Nanobody design against a Deefgea DUF2384 protein

The target is a DUF2384 domain-containing protein from Deefgea, possibly a single domain of it.

Target sequence: MLKMHELLNAAPLSQISYIRLGLLAQEAVSISVQYQISLSDIARVLHIPLRSLQYLVRQEQELSAVTSERLFRLARVASYASCIYGDLITTGNWLTRPNSVLNQMTPLSLLDTAYGGQEVERILRSIEYGLPV

Starting nanobody, numbered sequentially along the chain: QVQLVETGGGLVQAGGSLRLSCATSGFTSIIYQSGWYRQAPGKERELVASIILGSSTEYADSVKGRFTISRDNAKNTISLEMNSLKPDDTAVYYCNILIVRDRPTPNWGQGTQVTVSS

Backbone model:
């Protein structure tokens, strides 16, 4: 199984195939450590209870395809944000803090849907190029 | 309560060997990283060796080829085999585990002294 870093750099058709097969639940733990985001917050984005996520990790099981797509979106958006901010911890803080452009929602909380992901990426692109948000 | 107890430190002549052991207990959470750090007088604590999620190992450049980290999950023990010891390896060695229950949380042992004489 490819690690998330390798998957983020893989060809799109490979990314699709791995997501459909199911990503290992332990990749959520890796994201938690990398960005210092609680497993509770990640589980919320994944639409599964924290206890279910912890169980899947301990059993070394894969996530469903739907849950895997959410985790991949989180990872992809976090990776893009980290390129802008240059620091993983700063990226995690940005993702988990209420944002005035988002009516005090956190950017992380929007990553459970594709449309929410697009909105977060729009904001990141505006920050990257110095445009009004 | 998470407990980490280091053993195996002591005085050894340059060129000698030591094996450090860390008994871990008091948790049922996911262990993301297990490692050994060291701190010499007047210096910052530095990573010596680590195991991430039971498969990836990492070593400081200064110890590569001389030190080996291992973990025994059945015994909940983290070991550091140190060979070809040099006076520069003199430091307090700390066992560390990074546990993820909800938030990533580092846990440290009390440390064990390693002294390498010429």
């Amino acid at each position: 199984m490819l690690k998330m870093h390798e998957l983020l750099n893989a060809a799109p058709l490979s990314q699709i195939s791995y997501i459909r097969l199911g990503l290992l639940a332990q990749e959520a733990v890796s994201i938690s450590v990398q960005y210092q985001i609680s497993l509770s917050d990640i589980a919320r984005v994944l639409h599964i209870p924290l206890r279910s996520l912890q169980y899947l990790v301990r059993q070394e099981q894969e996530l469903s395809a739907v849950t895997s797509e959410r985790l991949f979106r989180l990872a992809r958006v976090a990776s893009y944000a980290s390129c802008i901010y240059g620091d993983l911890i700063t990226t995690g803080n940005w993702l988990t803090r209420p944002n005035s452009v988002l009516n005090q929602m956190t950017p992380l909380s929007l990553l459970d849907t594709a449309y929410g992901g697009q909105e977060v990426e729009r904001i990141l692109r505006s920050i990257e190029y110095g445009l009004p948000v | 309560q998470v407990q980490l107890v280091e053993t195996g430190g002591g005085l050894v002549q340059a060129g000698g060997s030591l094996r450090l052991s860390c008994a871990t207990s008091g948790f049922t959470s996911i262990i993301y990283q297990s490692g050994w750090y060291r701190q010499a007088p007047g210096k910052e604590r530095e990573l010596v060796a680590s195991i991430i999620l039971g498969s990836s190992t990492e070593y400081a450049d200064s110890v590569k080829g001389r030190f080996t980290i291992s973990r025994d999950n059945a015994k909940n023990t983290i070991s550091l085999e140190m060979n070809s010891l040099k006076p520069d390896d003199t430091a307090v060695y700390y066992c560390n585990i990074l546990i993820v229950r909800d938030r990533p949380t580092p846990n440290w042992g009390q440390g064990t002294q390693v002294t390498v004489s010429s």

All structures and changes in binding described here are computed predictions, and none has been checked by measurement.

1. Q: What follows from the binder replacements Y32->D, D102->N and R103->Q? In CDR1, Y32 rests against target V29, S30 and V33. In CDR3, D102 hydrogen-bonds to target L39 and S40, and R103 lies against target S38. A: Predicted affinity falls sharply, and no reliable pose emerges. Aspartate probably suits the valine surface poorly, while asparagine removes a charge that can strengthen hydrogen bonds.

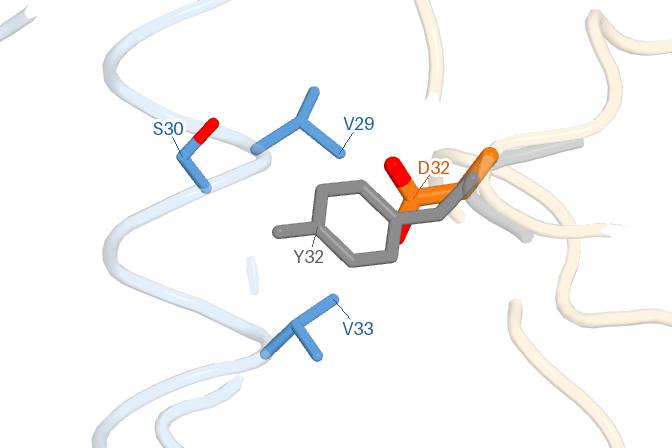
Y32->D laid onto the earlier pose near target V29, S30 and V33, with the old side chain gray, the new one orange and the target's residues blue. Throughout, dashed lines are the polar contacts of just the one model drawn; some don't hold up in repeat predictions, and the text doesn't count them.

2. Q: How does the binder fare with S56->T, L98->R and V100->E? S56 in CDR2 hydrogen-bonds to target K3, while in CDR3, L98 touches target V33 and V100 meets target V29 and L39. A: The modelled interaction gets much weaker, leaving the pose uncertain. Burying charges against nonpolar side chains costs them their water, a likely cause.

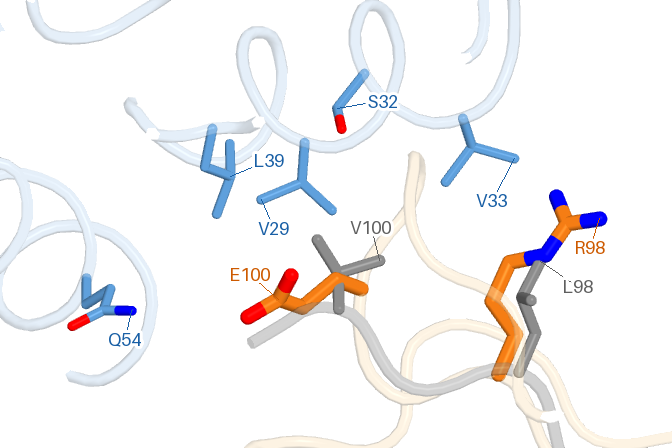
V100->E and L98->R laid onto the earlier pose near target V29, V33 and L39.

3. Q: What about S29->G, S55->G and R101->D? Neither binder serine, in CDR1 and CDR2 respectively, has a steady contact, and R101 makes a backbone hydrogen bond to target Q54. A: The set is predicted to strengthen binding and becomes the current lead. D101 keeps that bond, G29 grazes target R58, G55 stays clear, and binder L53 gains contact with target V29. Glycine may let the loops settle, and aspartate may suit the vicinity of target R58 better than arginine does.

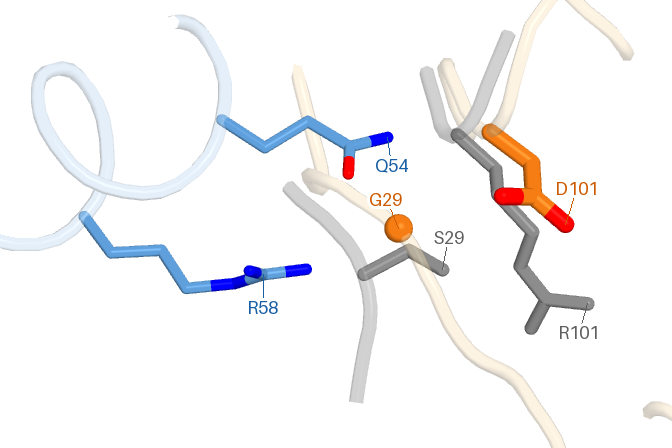
R101->D and S29->G with target Q54 and R58.

4. Q: What do Y32->W, L53->V and P104->T do to the current lead? Y32 covers target V29, S30 and V33, L53 in CDR2 touches target Q26 and V29, and P104 in CDR3 meets target V33 and Q36. A: The modelled interface deteriorates greatly, and the binder cannot be placed reliably. Tryptophan may crowd the helix, valine may fall short, and threonine lacks proline's rigidity.

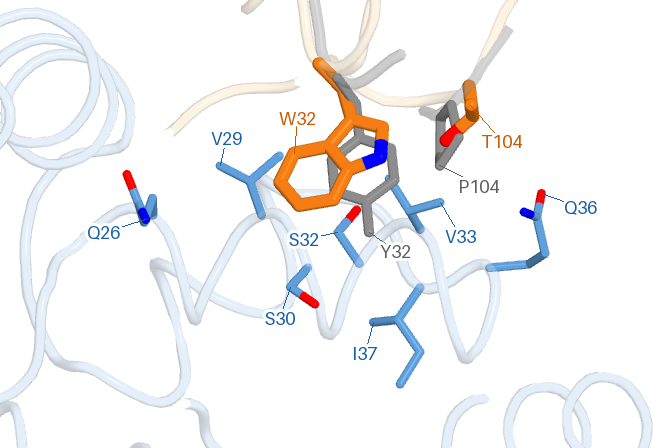
Y32->W and P104->T near target V29, S30, V33 and Q36.

5. Q: How do L98->I, V100->T and R103->K compare with the current lead? The old residues contact target V33, target V29 and L39, and target S38, respectively. A: Together they are predicted to be strongly deleterious. K103 still reaches target S38, but I98 loses target V33, T100 loses target L39, and binder I30 leaves target V29. Threonine matches valine's shape, so its hydroxyl may be what unsettles this nonpolar patch.

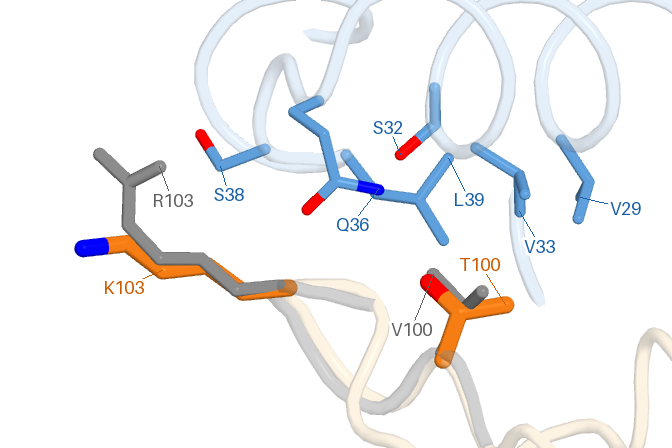
V100->T and R103->K near target V29, S38 and L39.

6. Q: What happens with Y32->V, L98->F and D102->H? Y32 and L98 share target V33, and D102 bonds to target L39 and S40. A: Predicted affinity drops steeply, with no dependable pose. Moving a ring from binder position 32 to 98 probably fails to restore the packing, and histidine is a poor mimic of a carboxylate.

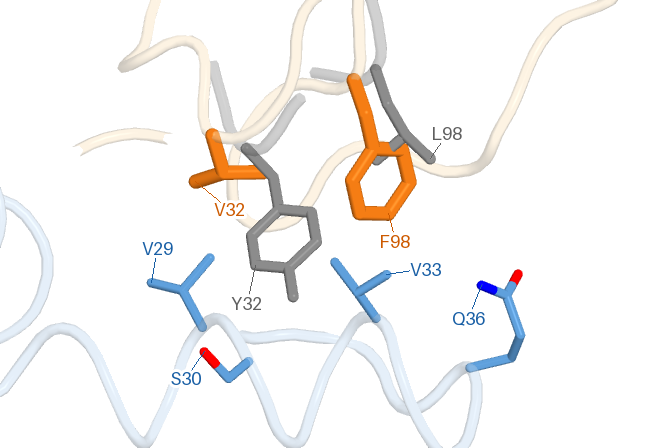
Y32->V and L98->F laid onto the earlier pose near target V29, S30 and V33.

7. Q: What is the effect of Y32->M, V100->Y and D102->W? Y32 and V100 both touch target V29, while V100 and D102 both meet target L39. A: They are predicted to weaken binding greatly, and the pose is unresolved. Large rings may not fit where compact CDR3 side chains approach the target closely.

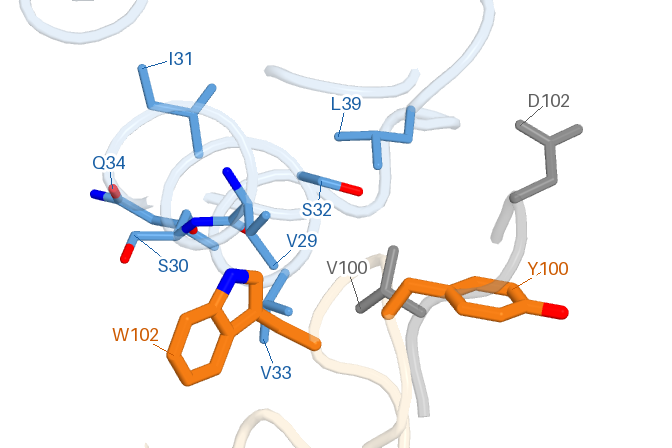
V100->Y and D102->W laid onto the earlier pose near target V29, V33 and L39.

8. Q: Where do Y32->V, G54->L and P104->I take the binder? Y32 and P104 both contact target V33, and G54 in CDR2 only brushes target Q26. A: The modelled interaction gets far weaker, without a trustworthy pose. The new side chains are all nonpolar, which suggests that shape and loop geometry matter as well as hydrophobicity.

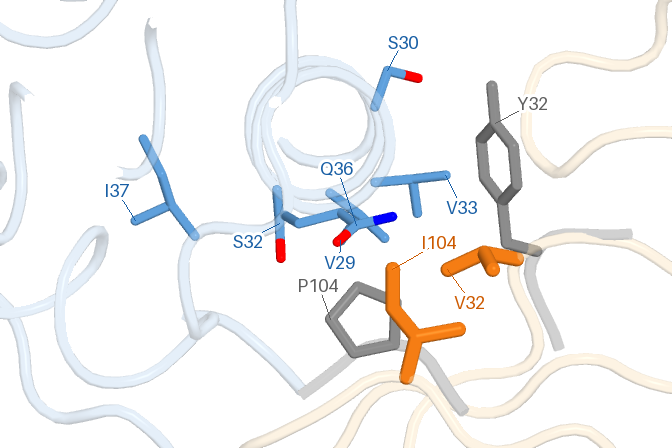
Y32->V and P104->I near target V29, V33 and Q36.

9. Q: What comes of G29->A, R103->K and P104->D? G29 lightly touches target R58, R103 lies on target S38, and P104 rests on target V33 and Q36. A: A large fall in affinity is predicted, and no convincing pose appears. Aspartate is the likeliest culprit, since it frees the backbone and puts a charge beside a valine.

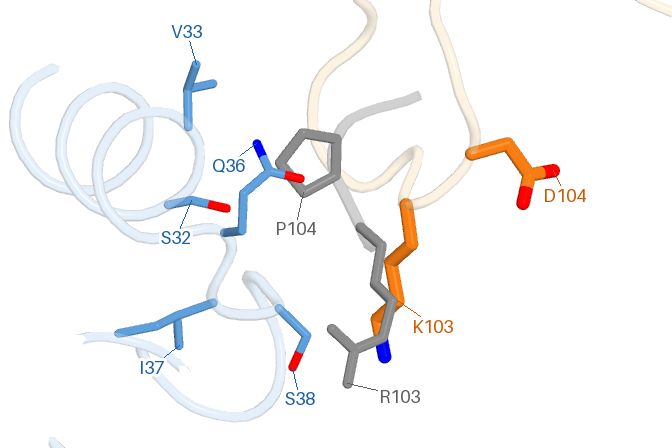
P104->D and R103->K laid onto the earlier pose near target V33, Q36 and S38.

10. Q: How does the interface respond to Y32->F, L98->M and P104->F? All the old residues touch target V33, and Y32 also reaches target V29 and S30. A: The modelled interface deteriorates markedly. F104 lies against target S32, V33 and Q36, but F32 keeps only target V33 and M98 has no steady partner. Binder L53 gains target V57, while V100 loses its packing and D101 its bond to target Q54. The new ring at 104 may lever CDR3 away, and tyrosine's hydroxyl may also be missed.

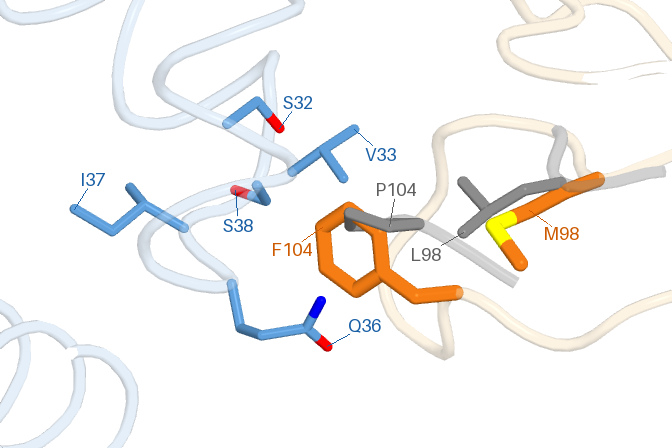
P104->F and L98->M near target S32, V33 and Q36.

11. Q: What results from G54->L, L98->Q and R103->K? G54 skims target Q26, L98 touches target V33, and R103 touches target S38. A: This design is predicted to bind much more weakly. L54 now packs against target Q26, but Q98 and K103 have no lasting contacts. Extra packing at the edge apparently cannot offset those CDR3 losses.

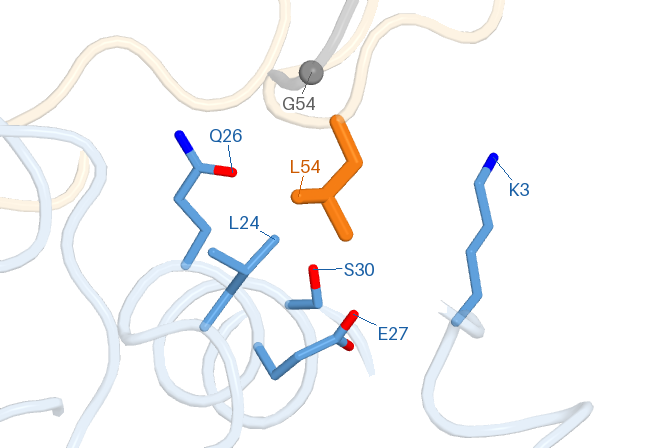
G54->L near target K3, Q26 and E27.

12. Q: What changes with I30->V, D102->E and R103->Y? I30 in CDR1 contacts target V29, Q54 and V57, D102 bonds to target L39 and S40, and R103 meets target S38. A: Predicted affinity falls a long way. V30 and Y103 keep the old partners, and binder D101 adds a bond to target Q54, but P104 loses target Q36. E102 retains only the backbone pairing with target L39. Glutamate's extra carbon probably carries the carboxylate past the groups that aspartate reaches.

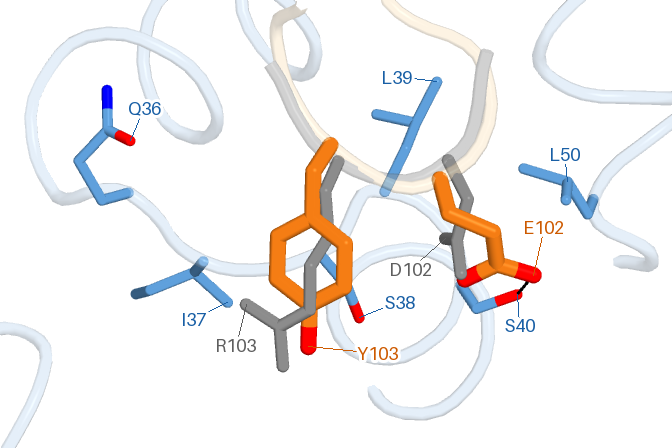
D102->E and R103->Y near target S38, L39 and S40.

13. Q: How do G29->Y, G54->H and D102->Y perform? The binder glycines graze target R58 and Q26, respectively, and D102 hydrogen-bonds to target L39 and S40. A: The predicted effect is severely deleterious. Y29 makes a backbone hydrogen bond to target R58, H54 remains peripheral, and Y102 lies against target S40 and L50. Binder V100 and D101 now pair with the backbone of target L39 and S40, while D101 loses target Q54 and R103 loses target S38. CDR3 seems to slip into a less favorable register without aspartate at 102.

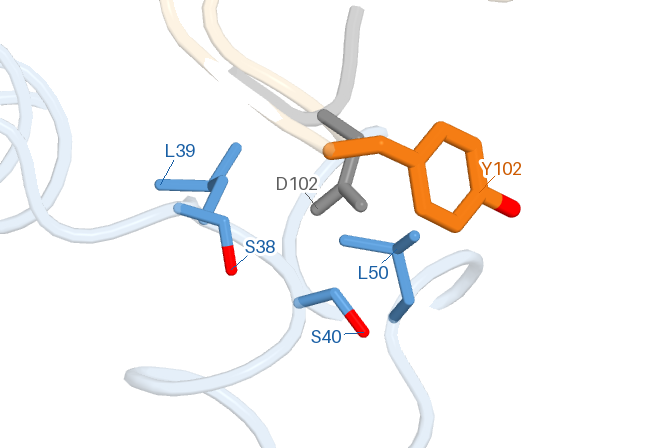
D102->Y with target S38, L39, S40 and L50.

14. Q: What do the CDR3 replacements L98->I, I99->V and P106->N bring? L98 touches target V33, and the others have no steady contact. A: The modelled interaction gets stronger, so this design becomes the current lead. I98 holds target V33, while V99 and N106 stay off the target. The contacts do not explain the gain, though loop shape might. Since L98->I also appears in design 5, its partners may account for that earlier loss.

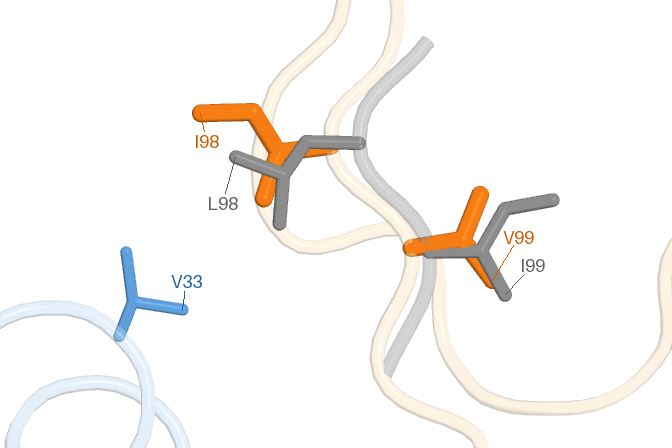
L98->I and I99->V with target V33.

15. Q: What is the result of Q33->R, S56->E and T105->S? Q33 in CDR1 and T105 in CDR3 lack steady contacts, and S56 now only brushes target K3. A: The set is predicted to be roughly neutral and is not carried forward. E56 forms a salt bridge with target K3, while R33 and S105 stay clear. An exposed ion pair may gain little because water already stabilizes both charges.

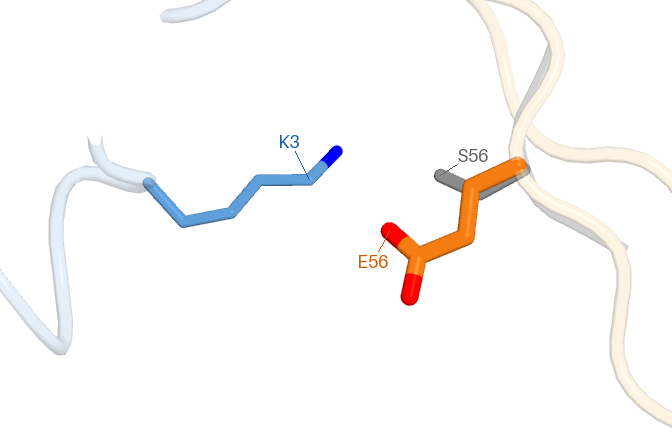
S56->E with target K3.

16. Q: What happens with G29->S, T57->P and I98->L? In the current lead, G29 makes a backbone hydrogen bond to target R58, T57 in CDR2 has no steady contact, and I98 touches target V33. A: Predicted affinity falls, and the current lead stands. L98 keeps target V33 and P57 stays clear, but S29 loses target R58 and binder L53 leaves target V29. Serine may reshape CDR1, or proline may distort CDR2.

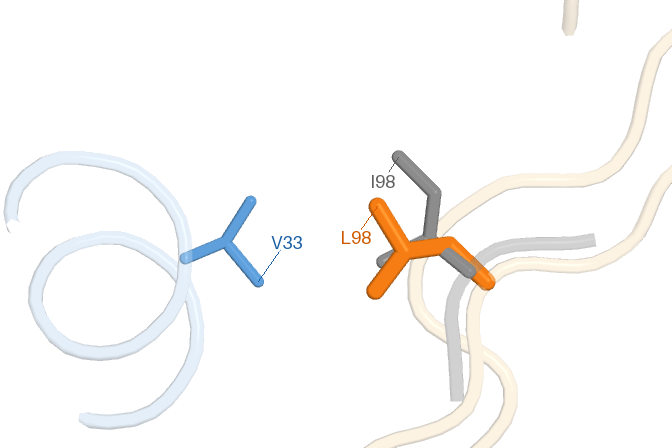
I98->L with target V33.

The best design overall is design 14, which carries S29->G, S55->G, L98->I, I99->V, R101->D and P106->N. It is predicted to bind far more strongly than the start, with a confidently modelled interface.

Final sequence: QVQLVETGGGLVQAGGSLRLSCATSGFTGIIYQSGWYRQAPGKERELVASIILGGSTEYADSVKGRFTISRDNAKNTISLEMNSLKPDDTAVYYCNIIVVDDRPTNNWGQGTQVTVSS

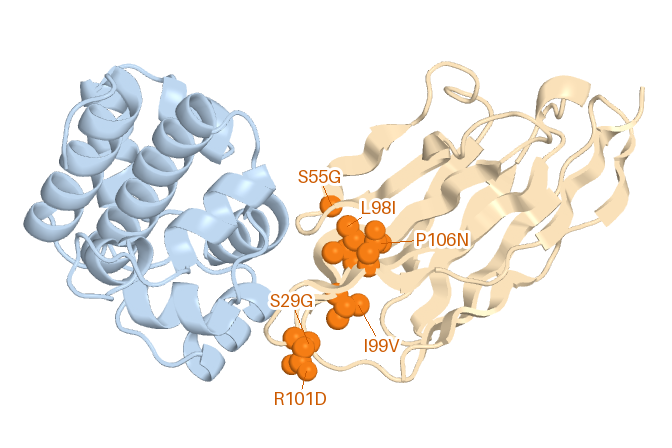
The final complex, with the target pale blue, the binder pale orange and side chains that differ from the start as orange spheres.

The predictions favor a binder that covers the target's helical V29 and V33 and nearby L39 with closely fitting side chains. That means tyrosine at binder position 32, aliphatic residues at 30, 53 and 98, valine at 100 and proline at 104. They also favor aspartate at binder 102, whose short carboxylate hydrogen-bonds to target L39 and S40, with R103 lying against target S38. At the rim, binder G29 and D101 make backbone hydrogen bonds to target R58 and Q54.

The predictions disfavor polar or charged groups on the nonpolar patch, large rings at binder 100, 102 or 104, and every replacement tried for Y32 or D102. Both gains come from changes that preserve the central contacts, mostly in surrounding loop positions. Because replacements always come in groups, these preferences are inferred from patterns, and no single one can take the credit or the blame.